The binder covers a long stretch of β-strand on dodecin, a bacterial flavin-binding protein, along with the neighboring face of a helix. The strand offers backbone hydrogen bonds and a mix of nonpolar and acidic side chains, while the helix adds a tryptophan and small nonpolar residues.

Target sequence: MRSTTTKRPQTASGKQGSQAMPESVYKVIELVGTSTESWEKAAKAAVDRAAKTLRDLRVAEVVQLDMQVANGKVEAYRAKVKVSFKFESK

Starting minibinder, 94 residues: GKEEIKRILEEFAKQAKKFIRPMAKRSRDGEEAEELFDFFRQFSEEFFKRARDDDGQLFKFSQGGGGEIAFRRKSKDTFDIRLRPFKRLRWILQ

Predicted structure:
Amino acid sequence: MRSTTTKRPQTASGKQGSQAMPESVYKVIELVGTSTESWEKAAKAAVDRAAKTLRDLRVAEVVQLDMQVANGKVEAYRAKVKVSFKFESK
Amino acid sequence: GKEEIKRILEEFAKQAKKFIRPMAKRSRDGEEAEELFDFFRQFSEEFFKRARDDDGQLFKFSQGGGGEIAFRRKSKDTFDIRLRPFKRLRWILQ
């Protein structure tokens, strides 16, 4: 006895493939700001410079803080920050 | 020497507190910033106990989810102290 299997029609709605939901793409760059005075000034220097050249900065994230010491004195405060901005196709 | 290292570590802790506390109040992720502040507090206490070794060792301190602090001696008179937070410490720029 042979059985023939008929394909079942596809009538289910709600199949979710690629919706037109926006997927955001961001560029992330790392900047290192420096200061002889403080980490706040080091981070501010980096963020302020990025704000002058990059449009629509959204978020800044502190990745690393660094204190360099020589001869018993703090020579530099450095702040590495990630800044993100929306990637434009143009 | 030992006293020089101690003074530098006190300055490190002082600057970390100055940097972190204002961000914790302004951050949209304030809970994460406060956790990082607690990590710095714990680090200050533990680091004094461990950083008395001045033979040029590299050492790291990591506790909880706050971050990692590393000390690296580059020469007899130069070294750096580096902090990498594990939690996001960030702010909205717009």

The binder's third and fourth strands and adjoining loops follow the target from L57 to N71, and its first helix lies across target W39, V62 and M67. Each candidate is made from the working design, the best so far, and compared with it. All structures and binding effects here are predicted by computation, not measured.

## Candidate 1: I81H and R84Y

In the binder's third strand, I81 makes a backbone hydrogen bond with target M67, and R84 rests against target Q64. The calculation strongly disfavors this pair of mutations and finds no reliable bound arrangement. Polar histidine may suit these nonpolar surroundings poorly, though either change could be responsible.

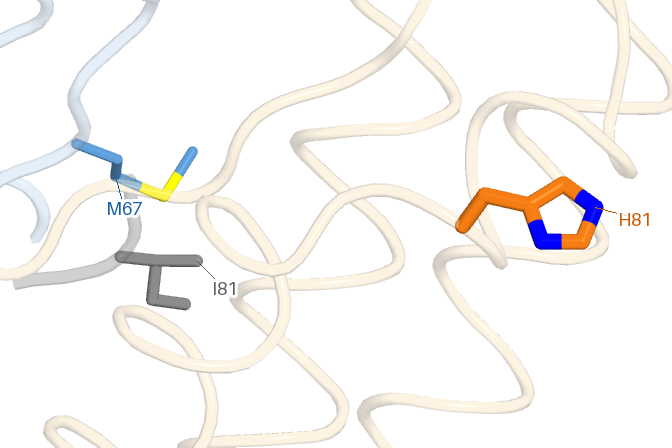
I81H near target M67, with the variant overlaid on the earlier pose (old side chain gray, new orange, target blue). Dashes in these pictures mark polar contacts in a single prediction; the text counts only contacts that most of the models share.

## Candidate 2: F12I

F12, in the binder's first helix, touches target W39 and M67. Isoleucine here is disfavored, and the binder's placement becomes uncertain. A shorter, branched side chain probably cannot span the tryptophan and methionine as the ring does.

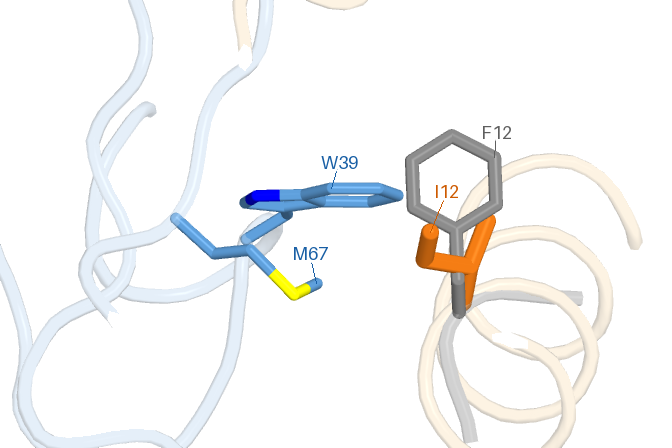
F12I beside target W39 and M67.

## Candidate 3: F12L and W91V

Leucine now replaces the same ring, while valine replaces fourth-strand W91, which bonds to the backbone of target A60 and covers A60 and V62. The combination is disfavored by the calculation. No dependable pose emerges, perhaps because both sites lose nonpolar surface.

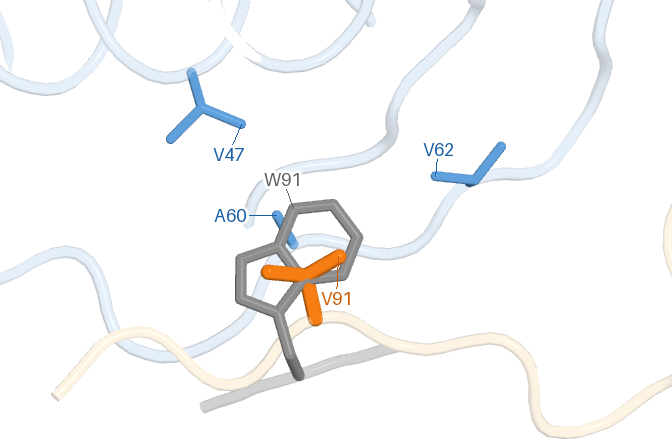
W91V with target V47, A60 and V62.

## Candidate 4: F79I and R84D

Binder F79 meets target V69 through both backbone bonding and packing, and R84 lies against target Q64. The calculation disfavors the changes, leaving the complex poorly defined. Losing the ring may matter, as may adding negative charge near an acidic target strand.

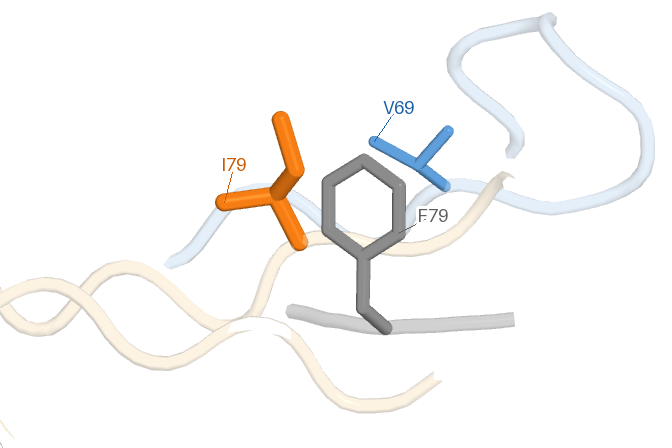
F79I beside target V69, with the variant superimposed on the earlier pose.

## Candidate 5: R84W and W91A

These mutations alter the binder's contacts with target Q64 and with A60 and V62, respectively. This candidate is disfavored and cannot be placed with confidence. Alanine plausibly leaves a nonpolar patch uncovered, but its effect cannot be separated from that of R84W.

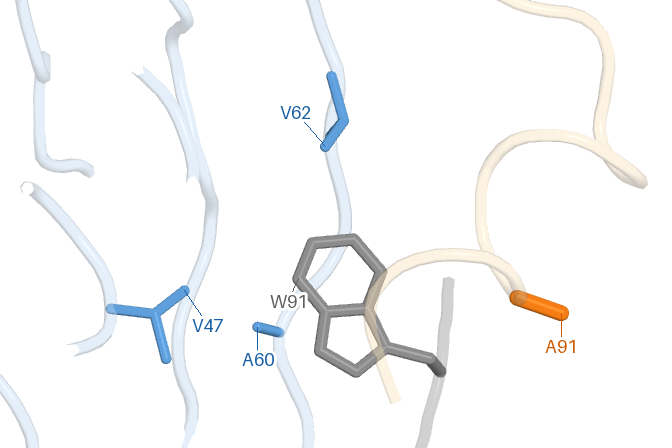
W91A with target V47, A60 and V62.

## Candidate 6: Q15V and F19L

On the first helix, Q15 touches target W39 and Y77, while F19 reaches W39, E40, A43, V62 and L65. The pair is disfavored by the calculation. Without a trustworthy pose, we can only suspect that the smaller side chains cover this broad surface less well.

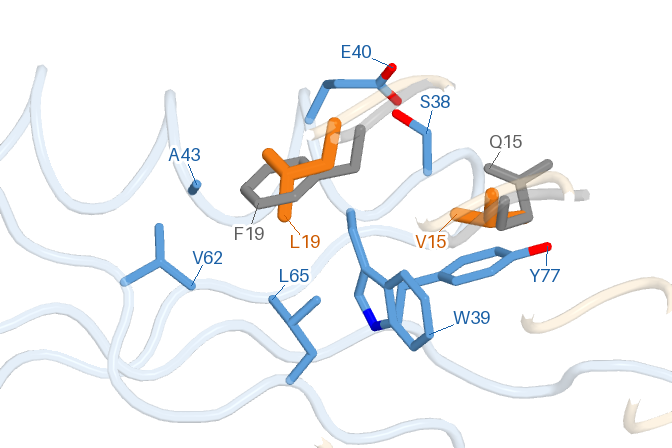
Q15V and F19L among target S38, W39, E40, A43, V62, L65 and Y77.

## Candidate 7: I81L

Binder I81, the backbone partner of target M67, becomes its isomer leucine. The calculation favors this mutation, and it enters the working design. The backbone bond persists, while binder E11 loses its hydrogen bond to target Y77. Moving the side-chain branch may ease local packing, but the contacts do not explain the gain.

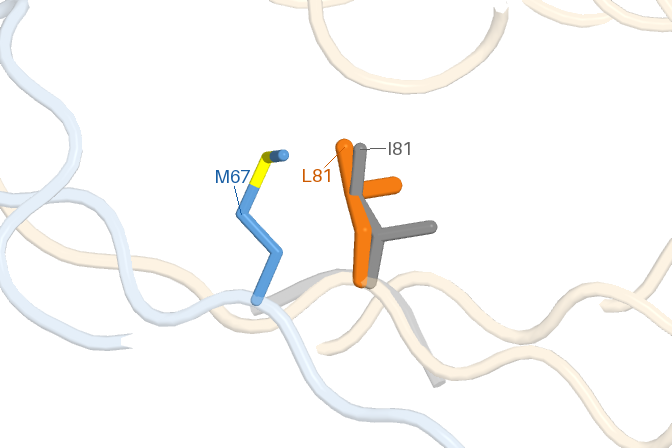
I81L next to target M67.

## Candidate 8: F79Y and W91L

F79 sits against target V69, and W91 now contacts target A43 as well as A60 and V62. Together the mutations are favored, and both carry forward.

Y79 retains the V69 interactions, and L91 keeps those with A60 and V62. Binder E4 loses its hold on target G72, and binder R90 its packing against E61. Tyrosine preserves the ring and leucine may supply enough nonpolar bulk, but neither can be credited alone.

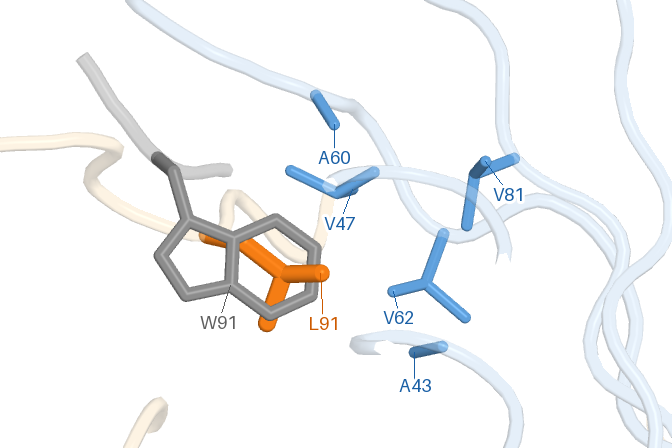
W91L amid target A43, V47, A60, V62 and V81.

## Candidate 9: G65T and D77G

Both positions lie in binder loops: G65 has no lasting target contact, and D77 bonds through its backbone to target N71. Favored by the calculation, the pair joins the working design. T65 gains no steady contact and G77 keeps the same bond, so any benefit may lie in loop conformation.

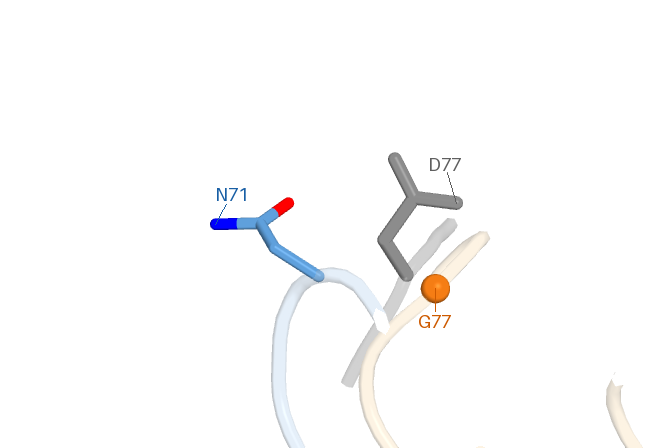
D77G beside target N71.

## Candidate 10: R26Q

R26, in the first helix, makes no persistent contact with the target. The calculation is essentially indifferent to glutamine, so arginine stays. Q26 also lacks a target partner, which likely explains the result.

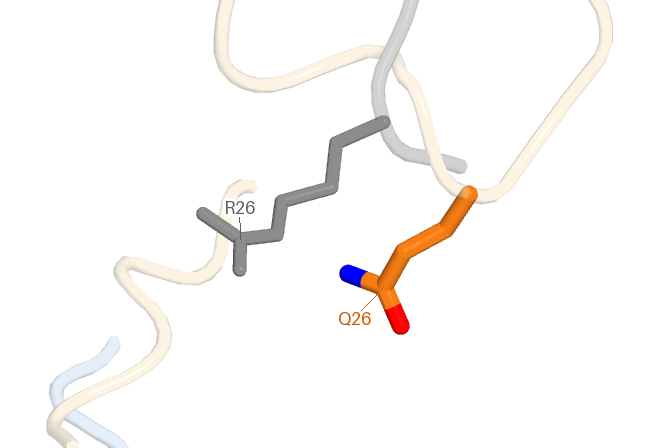
R26Q, with the old binder overlaid on the new pose and no target residue near enough to draw.

## Candidate 11: P85W and I92Y

Third-strand P85 only grazes target V62, V63 and Q64, and fourth-strand I92 brushes R58 and V59. This combination is strongly disfavored.

W85 hardly reaches V63. Y92 settles against V59 and binder L89 against V62, but binder R88 loses its salt bridge to target E61. Removing proline's backbone constraint or adding bulky rings may distort the strands.

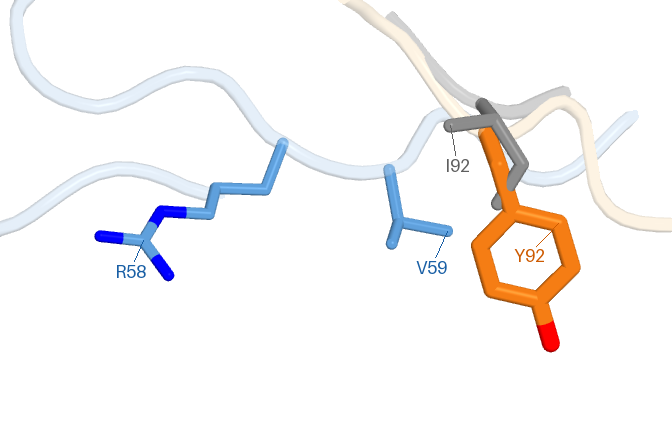
I92Y with target R58 and V59.

## Candidate 12: G77A and R82D

G77 bonds to the backbone of target N71, while third-strand R82 lies across target Q64 and D66, forming a salt bridge with the latter. The calculation strongly disfavors the candidate and yields no convincing complex. Repulsion between D82 and target D66 is a likely cause, although G77A may contribute.

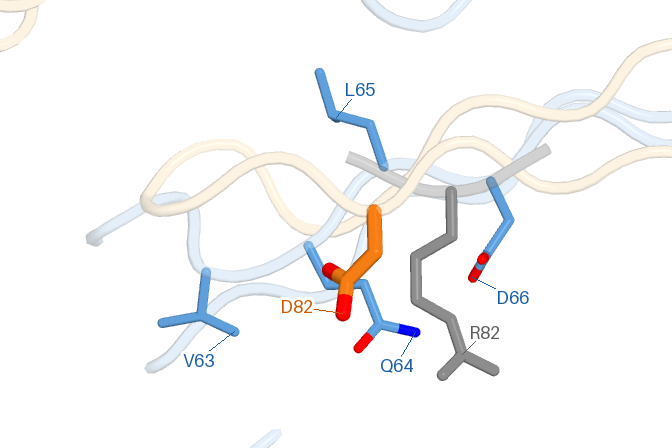
R82D near target V63, Q64, L65 and D66, with the variant placed on the earlier pose.

## Candidate 13: E11D and R88K

Helical E11 lightly touches target M67, V74 and Y77, and loop residue R88 forms the salt bridge to E61. The pair is neither favored nor disfavored, and is not kept. D11 skims V74, K88 scarcely meets E61, and binder L93 gains contact with target A60. That salt bridge therefore seems dispensable here.

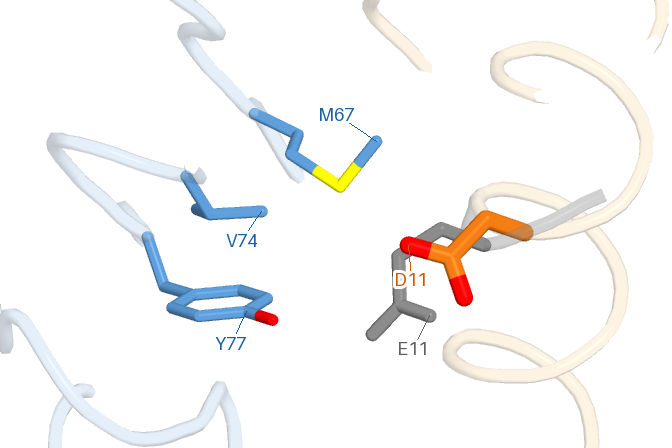
E11D with target M67, V74 and Y77.

## Candidate 14: E4D and R82L

E4, early in the first helix, just reaches target G72, while R82 contacts Q64 and pairs its charge with D66. These mutations are strongly disfavored by the calculation.

L82 still touches both residues but cannot form a salt bridge. D4 rests on G72, binder E11 regains its bond to target Y77, and binder R88 adds packing against E61. As in candidate 12, the lost positive charge is the leading suspect.

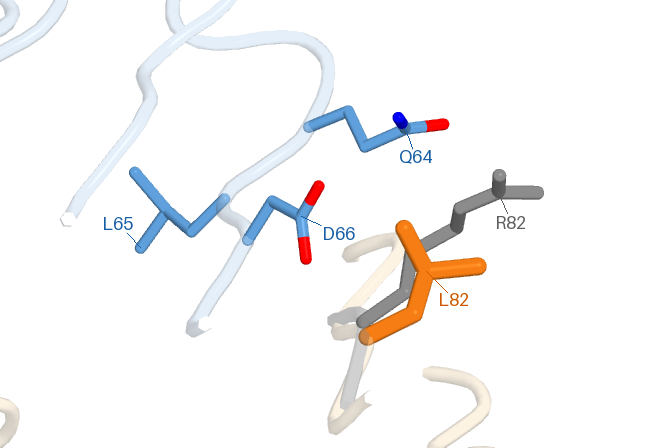
R82L alongside target Q64, L65 and D66.

## Candidate 15: R90F and L91M

In the fourth strand, R90 leans on target V59, and L91 now holds only its backbone bond to A60. The calculation favors the pair, which is carried forward.

F90 covers V59 and E61, while M91 keeps the bond and reaches A43 and V62. Binder Q15 also gains contact with target M67. A flat ring and a flexible nonpolar chain probably improve packing on both faces of the strand.

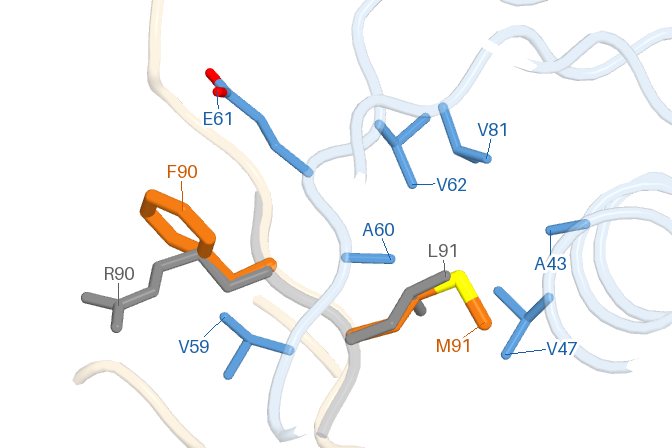
R90F and L91M among target A43, V47, V59, A60, E61, V62 and V81.

## Candidate 16: E11Q and L81F

E11 has only glancing contact with target M67 and Y77, and L81 bonds to the M67 backbone. The candidate is strongly disfavored.

Q11 touches target V74 and hydrogen-bonds to Y77, while F81 keeps the backbone bond and presses on M67 and V69. However, binder Q15 and R82 lose their packing against M67 and D66, respectively. The larger ring may crowd its neighbors, though it is not tested alone.

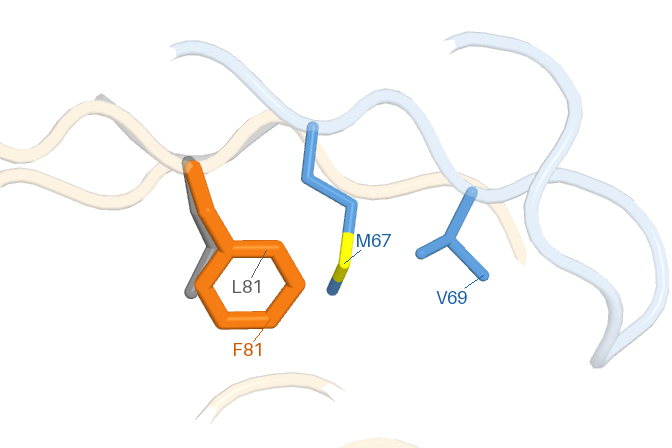
L81F against target M67 and V69.

## Candidate 17: Q15R

Binder Q15 lies against target W39, M67 and Y77. Arginine leaves the calculated outcome about the same, so glutamine remains. R15 keeps W39 and Y77 and adds a hydrogen bond to Y77, while binder A16 meets W39. These gains may offset the lost M67 contact.

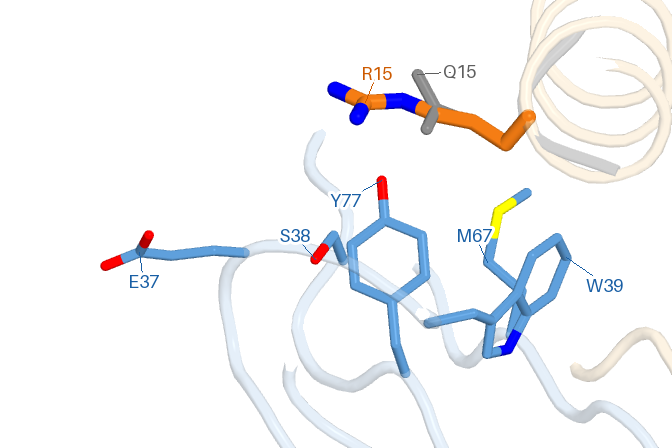
Q15R with target E37, S38, W39, M67 and Y77.

## What the target asks of a binder

The best design is candidate 15, carrying G65T, D77G, F79Y, I81L, R90F and W91M. The calculation strongly favors it over the start and models its interface with confidence.

Final sequence: GKEEIKRILEEFAKQAKKFIRPMAKRSRDGEEAEELFDFFRQFSEEFFKRARDDDGQLFKFSQGTGGEIAFRRKSKGTYDLRLRPFKRLFMILQ

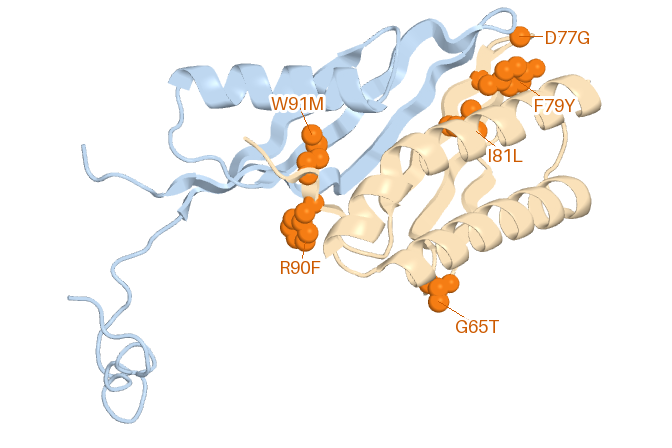
The final complex, with the target pale blue, the binder pale orange and side chains that differ from the start as orange spheres.

The predictions favor a binder whose backbone pairs with target R58, A60, V62, L65, M67, V69 and N71. Along that pairing, the preferred design has an aromatic residue at binder position 79, leucine at 81, a positive side chain at 82 facing target D66, and nonpolar residues of some length at 90 and 91. On the helix, binder F12 and F19 cover the surface around target W39. Binder I8, M23, L83 and L93 add nonpolar contacts, though none is varied.

The predictions argue against shrinking F12 or F19, placing a very small residue at 91 or a ring at 81, removing the charge at 82, replacing R84, or adding bulky rings at 85 and 92 together. Apart from the preferences for F12 and L81, these lessons rest on paired mutations and remain tentative. Extra contacts alone do not ensure better predicted binding, and seem to help only when the existing packing and the charge pairing with target D66 survive.